The target is a cysteinyl-tRNA ligase anticodon binding domain-containing protein from Kribbella.

Target sequence: MTVPRVKVAVAFLDGKEIVLQDATSRELARERHDQLKSEAKRIPAAFRAHGYPWSDSGDPHESEFRRWVEGDPDLSPAANALLRARSKAFDQGDKGKADLRELRTDLSNLGYSVKDKDKKQYWRATT

Starting minibinder: SIREAFNEFIDAAYEGAQEMKDELKELAEESGDDPLIRLLIDFVAEFIIALLILRIEFNIFMDEYERRRRRRR

Modelled complex:
């Protein structure tokens, strides 16, 4: 590649997705692997062979996530508003999917990473 | 767009590699699990994973290229 390579600090599996993070724990990529079926077992060795630091234990920042509760005092008013907007977007089903992605980017710009599970939101600070 | 053309290329390569792997598996069954045919199956499986990695690397590269292009306007 003719441009400087973006530094990948860690790669791991998150369910049906491969996730790559940079040194500030920001998400660089998220790619589905479920179509690989049995060949998915080759993924860790393949990423290591390509020079990626692979985590067999998943997201190294997993323990930093906290469940978001409306009006969380540990979050700025702007972050709470973005998470509130994401909560409403979950209720809109497919119509809300673009908003969920866009609001994730907005939260990332404020220095937060978000994780969704069963329409519940979890957050952590990045850096 | 460049992204679309690249992803279409990768999709076509993935489909062709899967068909080749399926054909090789049939040959392995016919040959009583010939070690050479098993090696070829592993090679094609590794190629399929390499295509996935290439797609990921390309998308990261394109994200960075587009970000840098916005700054140089």
């Amino acid at each position: 590649m003719t441009v400087p390579r973006v530094k990948v600090a860690v790669a791991f599996l998150d369910g049906k997705e491969i996730v790559l993070q940079d040194a500030t724990s920001r998400e660089l990529a998220r790619e589905r692997h479920d179509q690989l079926k049995s060949e998915a077992k080759r993924i860790p060795a393949a990423f290591r062979a390509h020079g990626y630091p692979w985590s067999d234990s998943g997201d190294p920042h997993e323990s930093e996530f906290r469940r978001w509760v409306e009006g969380d005092p540990d979050l700025s008013p702007a972050a709470n508003a973005l998470l509130r907007a994401r909560s409403k977007a979950f209720d809109q089903g497919d119509k809300g999917k673009a908003d969920l992605r866009e609001l994730r980017t907005d939260l990332s710009n404020l220095g937060y990473s978000v994780k969704d599970k069963d329409k519940k939101q979890y957050w952590r600070a990045t850096t | 767009s460049i992204r679309e053309a690249f992803n279409e290329f990768i999709d076509a390569a993935y489909e062709g590699a899967q068909e080749m792997k399926d054909e090789l598996k049939e040959l392995a069954e016919e040959s009583g699990d010939d070690p050479l045919i098993r090696l070829l199956i592993d090679f094609v499986a590794e190629f399929i994973i390499a295509l996935l990695i290439l797609r990921i690397e390309f998308n990261i590269f394109m994200d960075e290229y587009e970000r840098r292009r916005r700054r140089r306007r």

Every structure and every effect on binding described here is a computed prediction, not a measurement.

## Step 1: I56->W

What happens when I56->W puts a much larger side chain on the binder's second helix?

Result: A large predicted loss. The starting design remains the incumbent, the best design so far.

Binder I56 rests against target L20, E31 and F47. With tryptophan there, the binder cannot be placed on the target with confidence, so there are no reliable new contacts to compare. The double ring may be too big for the space isoleucine fills.

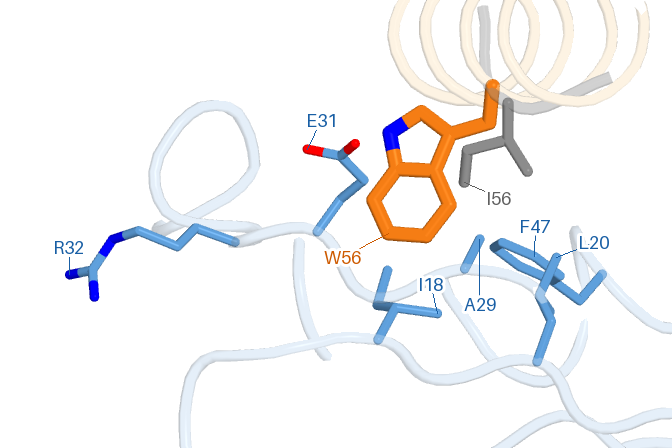
Binder I56->W near target L20, E31 and F47, with the old side chain in gray, the new one in orange and the target's residues in blue. In every panel, a dashed line is a polar contact in that particular model; a bond that most other predictions lack is treated as absent in the text.

## Step 2: I49->L

Does it matter if I49->L, also on the second helix, moves a side chain's branch point without changing its size?

Result: Predicted affinity is higher, and this design becomes the incumbent.

Binder I49 touches L36, E39, R42 and A46 on a helical stretch of the target. Leucine keeps R42 and A46 but trades L36 and E39 for I43. Branching farther from the backbone may help it reach that hydrophobic side chain.

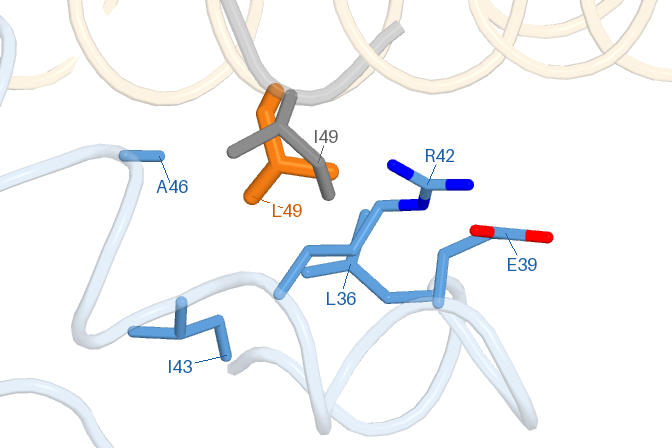
Binder I49->L with target L36, E39, R42, I43 and A46.

## Step 3: L52->W

How does the binder fare with L52->W, an aromatic residue one helical turn farther along?

Result: It scores below the incumbent, so L52 stays.

Binder L52 contacts target I18 and L36. Tryptophan keeps L36 but leaves I18 for the more polar E31, R32, H33 and Q35. Binder R55 also loses its salt bridge to target E31, and binder I56 separates from target L20. The ring may disturb its neighbors more than its own contacts repay.

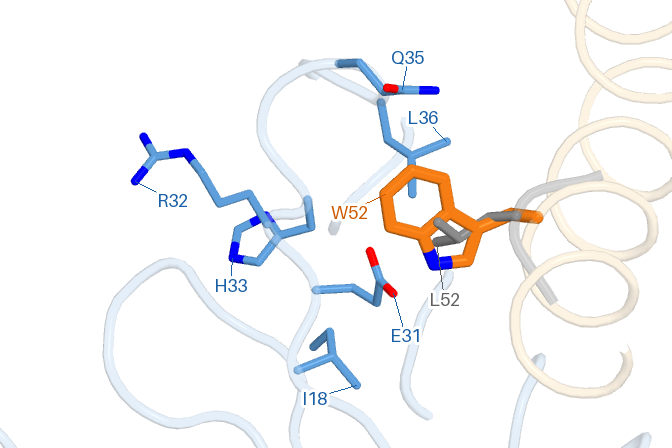
Binder L52->W with target I18, E31, R32, H33, Q35 and L36.

## Step 4: E57->L

What is the effect of E57->L, which exchanges an acid on the second helix for a hydrocarbon side chain?

Result: The mutation is expected to hurt and is dropped.

Binder E57 lies against target Y52 and hydrogen bonds to it. Leucine cannot make that bond and only grazes the tyrosine. New contacts elsewhere, including binder K21 with target S38 and binder L52 with target I43, apparently do not compensate. This suggests that target Y52 is better served by a polar partner.

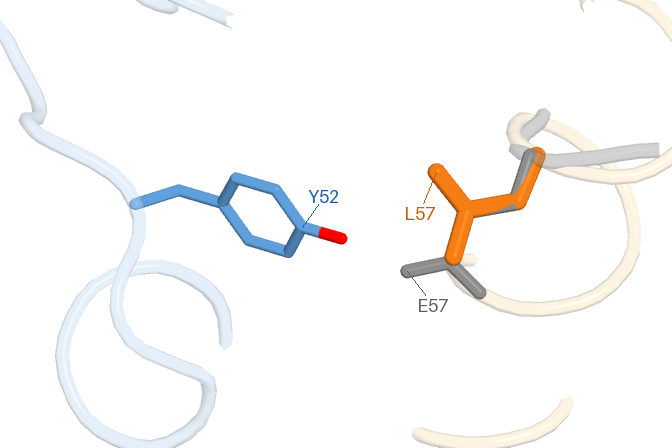
Binder E57->L beside target Y52.

## Step 5: K21->N

On the binder's first helix, what follows when K21->N shortens a side chain and removes its positive charge?

Result: Predicted affinity is about the same, and the incumbent stands.

The salt bridge from binder K21 to target E39 gives way to a hydrogen bond from asparagine. Meanwhile binder K25 picks up a salt bridge to E39 and a hydrogen bond to target S38. The nearby lysine plausibly covers for the missing charge.

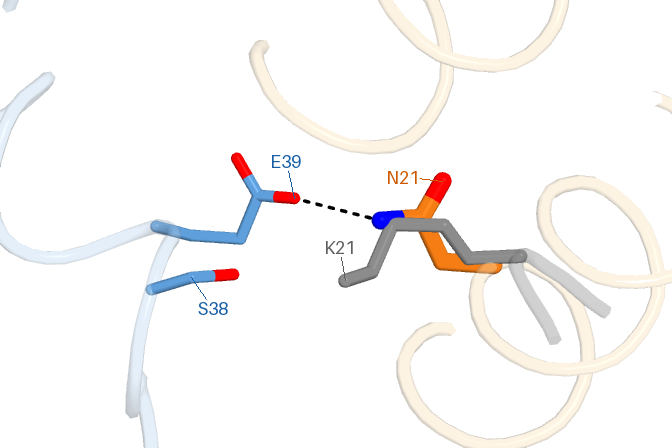
Binder K21->N with target S38 and E39.

## Step 6: Y14->I

How does the design respond to Y14->I, which replaces an aromatic residue on the first helix with a smaller aliphatic one?

Result: A predicted gain. The new incumbent carries both I14 and L49.

Binder Y14 touches target Q35 and L36 and hydrogen bonds to the backbone of Q35. Isoleucine keeps only the packing against Q35, but other hydrogen bonds appear: a backbone-mediated one between binder D11 and target Q35, and one from binder Q18 to the backbone of target L36. Removing the ring may let the helix settle more favorably.

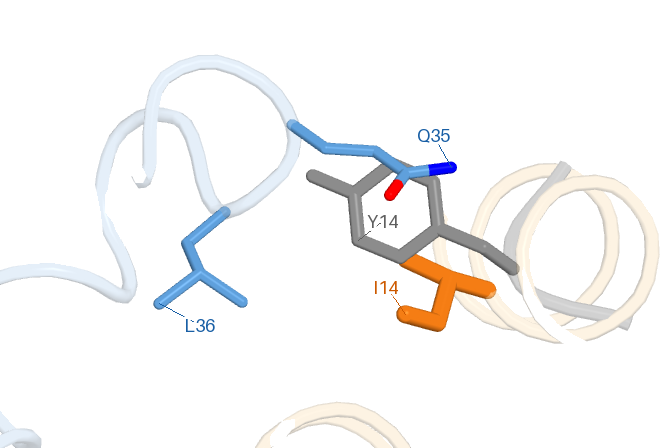
Binder Y14->I with target Q35 and L36.

## Step 7: L49->W

What does L49->W do by presenting the largest aromatic side chain to the target's helical face?

Result: The design scores far below the incumbent, and L49 is retained.

In the incumbent, binder L49 contacts target L36, R42, I43 and A46. Tryptophan adds E39 and F47. However, binder D42 loses its salt bridge to target R42, which pairs with binder E46 instead, and binder K21 and A45 stop packing against target E39. The bulk probably forces a poorer fit around it, even though the ring itself touches more of the target.

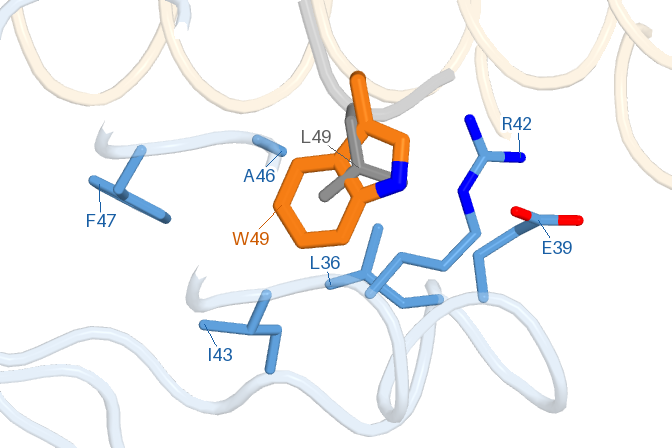
Binder L49->W with target L36, E39, R42, I43, A46 and F47.

## Step 8: A50->D

Does the prediction shift when A50->D adds a carboxylate to the second helix?

Result: There is no appreciable change, so alanine stays.

Binder A50 hardly reaches target H50, whereas aspartate hydrogen bonds to it. Binder L49 also gains contact with target E39. The new bond may only repay the cost of taking water away from a charged group.

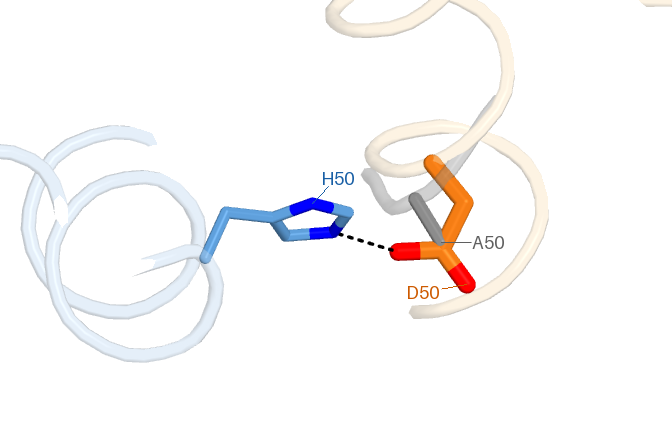
Binder A50->D beside target H50.

## Step 9: F61->M

What comes of F61->M, which swaps a rigid ring for a flexible chain farther along the second helix?

Result: The design scores about level with the incumbent and is not adopted.

Binder F61 leans on target V3, while methionine meets the adjacent P4. Both are nonpolar contacts with the loop near the target's N terminus, which seems to accept either side chain.

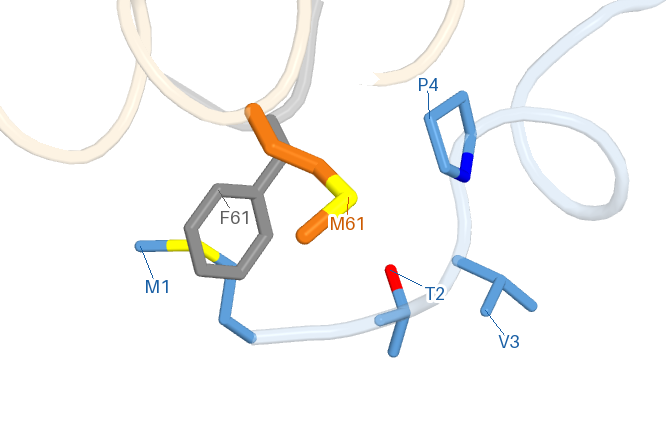
Binder F61->M with target M1, T2, V3 and P4.

## Step 10: L49->Y

How does L49->Y, with a single ring and a hydroxyl group, compare with the incumbent?

Result: Predicted affinity is lower, and leucine keeps its place.

Tyrosine retains leucine's partners and adds target E39, hydrogen bonding to its backbone. Yet binder D42 and A45 lose their contacts with target R42, and binder I53 loses target A46. Both aromatic residues tried here cost the salt bridge from binder D42, which suggests that a ring crowds the surrounding interface.

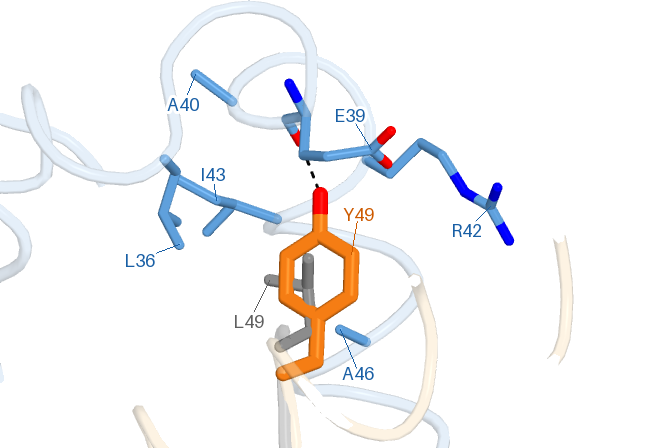
Binder L49->Y with target L36, E39, R42, I43 and A46.

## Step 11: L52->W

What does L52->W do now that the binder carries I14?

Result: Predicted affinity is essentially unchanged, and L52 stays.

In this incumbent, binder L52 touches only target L36. Tryptophan also reaches I18, E31, H33 and F47, while the backbone hydrogen bond between binder D11 and target Q35 disappears. Unlike in step 3, the ring finds hydrophobic partners in target I18 and F47 and costs no salt bridge, which may explain why it is tolerated. A mutation's effect can depend on the rest of the design.

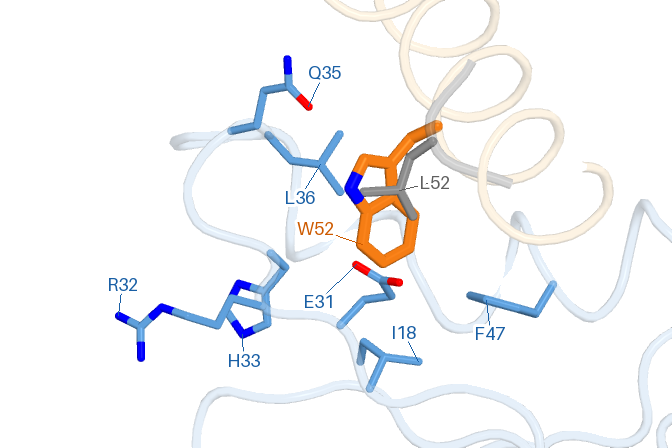
Binder L52->W with target I18, E31, H33, L36 and F47.

## Step 12: Q18->E

What happens when Q18->E gives a first-helix side chain a negative charge while preserving its shape?

Result: Neither a predicted gain nor a loss. The incumbent keeps Q18.

Binder Q18 hydrogen bonds to the backbone of target Q35 and L36. Glutamate instead lies against target K37 and bonds to its backbone, and binder D22 forms a salt bridge with that lysine. The new charge also sits close to target E39, so repulsion may offset what is gained.

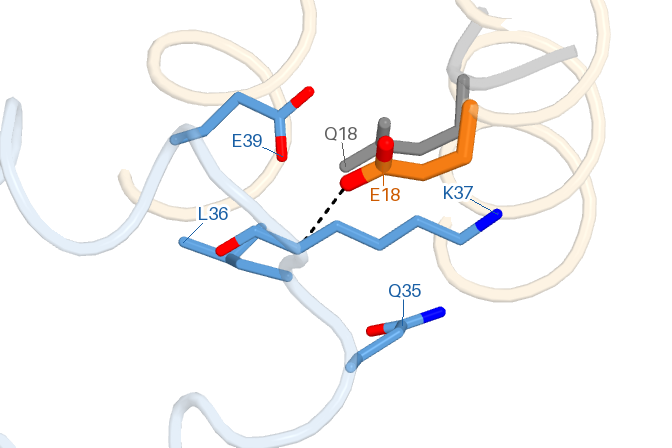
Binder Q18->E with target Q35, L36, K37 and E39.

## Step 13: A45->R

How is A45->R received, a long positive side chain in place of a methyl group on the second helix?

Result: It scores about the same as the incumbent and is set aside.

Binder A45 touches the oppositely charged target residues E39 and R42. Arginine keeps both contacts and forms a salt bridge with E39, but brings its charge near R42, which loses its bridge to binder D42. The electrostatic changes appear to cancel.

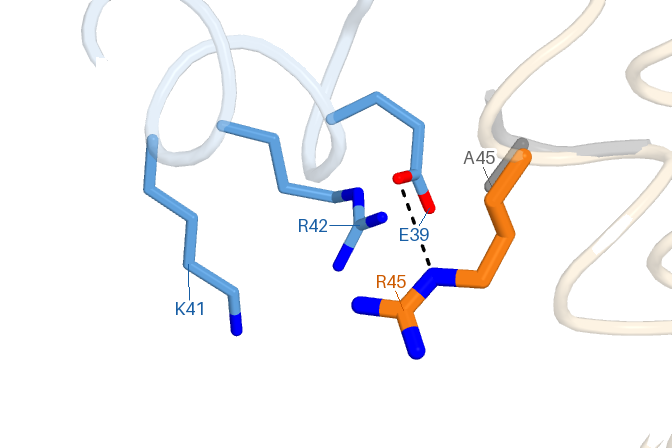
Binder A45->R with target E39, K41 and R42.

## Step 14: Q18->N

Does length matter when Q18->N keeps the amide on a shorter side chain?

Result: Predicted affinity holds steady, and glutamine remains.

Asparagine still hydrogen bonds to the backbone of target Q35, though no longer to that of L36. Binder D11 exchanges its backbone-mediated bond with Q35 for another hydrogen bond, and binder K25 gains a salt bridge to target E39. These polar contacts seem able to rearrange at little cost.

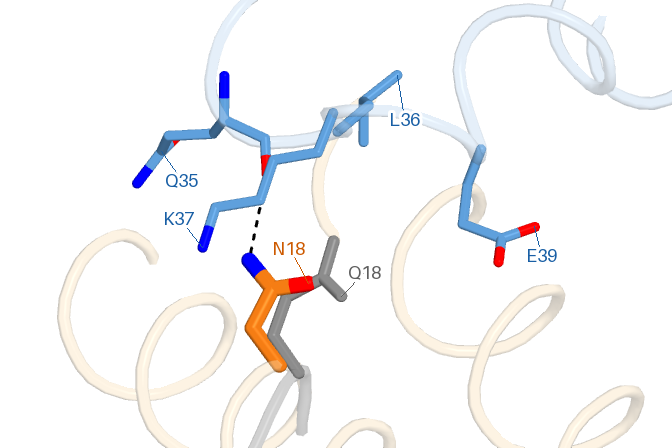
Binder Q18->N with target Q35, L36, K37 and E39.

## Step 15: I14->L

What is the effect of I14->L, an exchange of isomers on the first helix?

Result: It is expected neither to help nor to hurt, so I14 is kept.

Binder I14 sits against target Q35, which leucine only brushes. Binder D11 again changes how it hydrogen bonds to Q35. This fits the idea that the predicted gain in step 6 owes more to removing tyrosine than to isoleucine's particular packing.

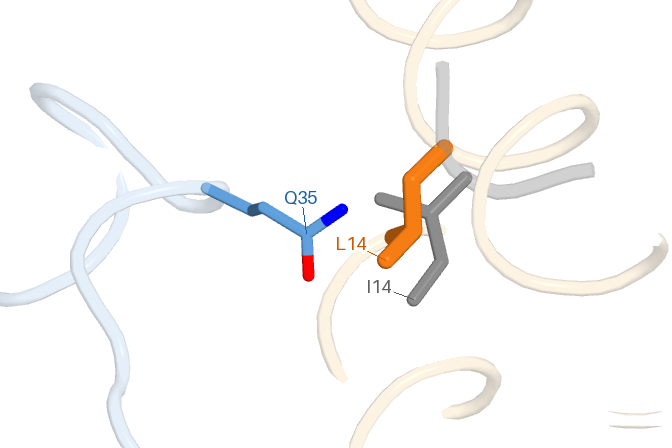
Binder I14->L beside target Q35.

## Step 16: L49->I

What happens if L49->I restores the starting residue in a binder that now has I14?

Result: The two designs score about alike, and L49 stays.

Isoleucine keeps target L36, R42 and A46 and trades I43 for E39, much as in the starting design. The contacts do not explain why leucine's advantage in step 2 is absent here, so that preference should not be taken as general.

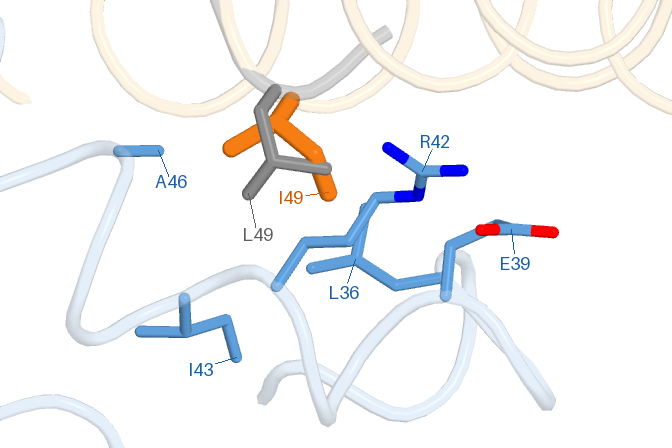
Binder L49->I with target L36, E39, R42, I43 and A46.

## Step 17: I53->N

How does the binder fare when I53->N makes a second-helix position polar at a similar size?

Result: Predicted affinity is far lower, and the mutation is discarded.

Binder I53 nestles against target A46, F47 and H50. Asparagine only skims H50 and Y52, and binder E57 stops packing against target Y52. New contacts from binder E46 to target R42 and binder I56 to target F47 do not rescue the design. An amide is probably a poor cover for this largely nonpolar patch.

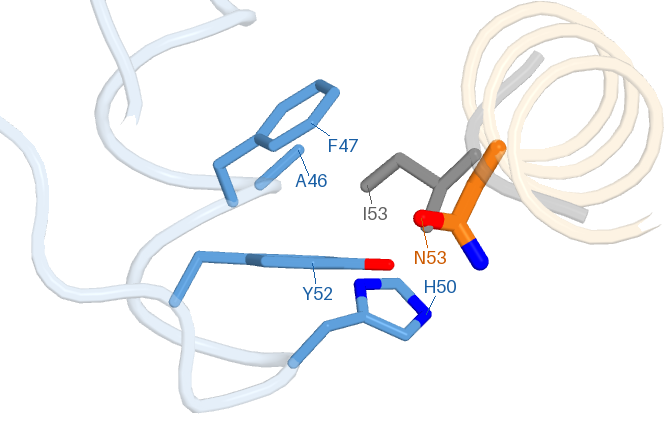
Binder I53->N with target A46, F47, H50 and Y52.

## The overall best design

The best design is the incumbent from step 6, carrying Y14->I + I49->L. It scores above the starting design, and its interface is predicted with confidence.

Final sequence: SIREAFNEFIDAAIEGAQEMKDELKELAEESGDDPLIRLLIDFVAEFILALLILRIEFNIFMDEYERRRRRRR

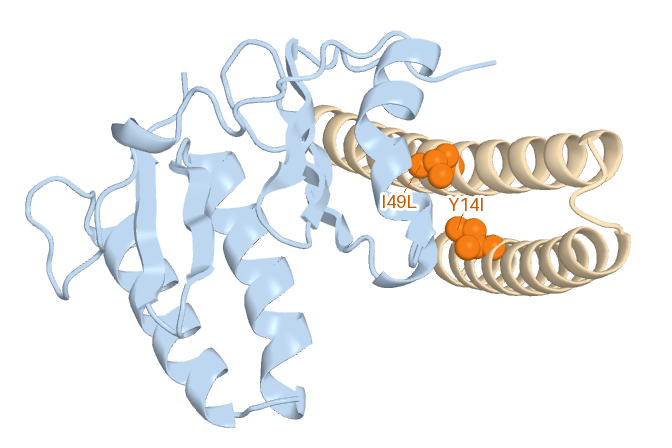
The whole final complex, with the target in pale blue, the binder in pale orange and the changed side chains, binder I14 and L49, as orange spheres.

## What this target wants

The predictions favor a stripe of medium-sized aliphatic side chains along the binder's second helix. Leucine or isoleucine suits position 49, facing target L36, R42 and A46. Binder I53 covers target A46, F47 and H50, and binder I56 meets target I18 and E31. Binder L52 and I60 extend the stripe, although position 60 is untested. Beside it, the predictions favor glutamate over leucine at binder position 57, where it hydrogen bonds to target Y52.

On the first helix, they favor isoleucine over tyrosine at position 14, next to target Q35, with leucine doing about as well. Binder positions 18, 21, 45, 50 and 61 tolerate the mutations tried, and new hydrogen bonds or salt bridges among them bring no predicted gain.

The predictions argue most strongly against tryptophan at binder positions 49 and 56 and asparagine at 53. They also disfavor tyrosine at 49, and tryptophan at 52 is at best neutral. Compact side chains that preserve their neighbors' contacts are expected to serve this target better than bulky ones that simply touch more of it.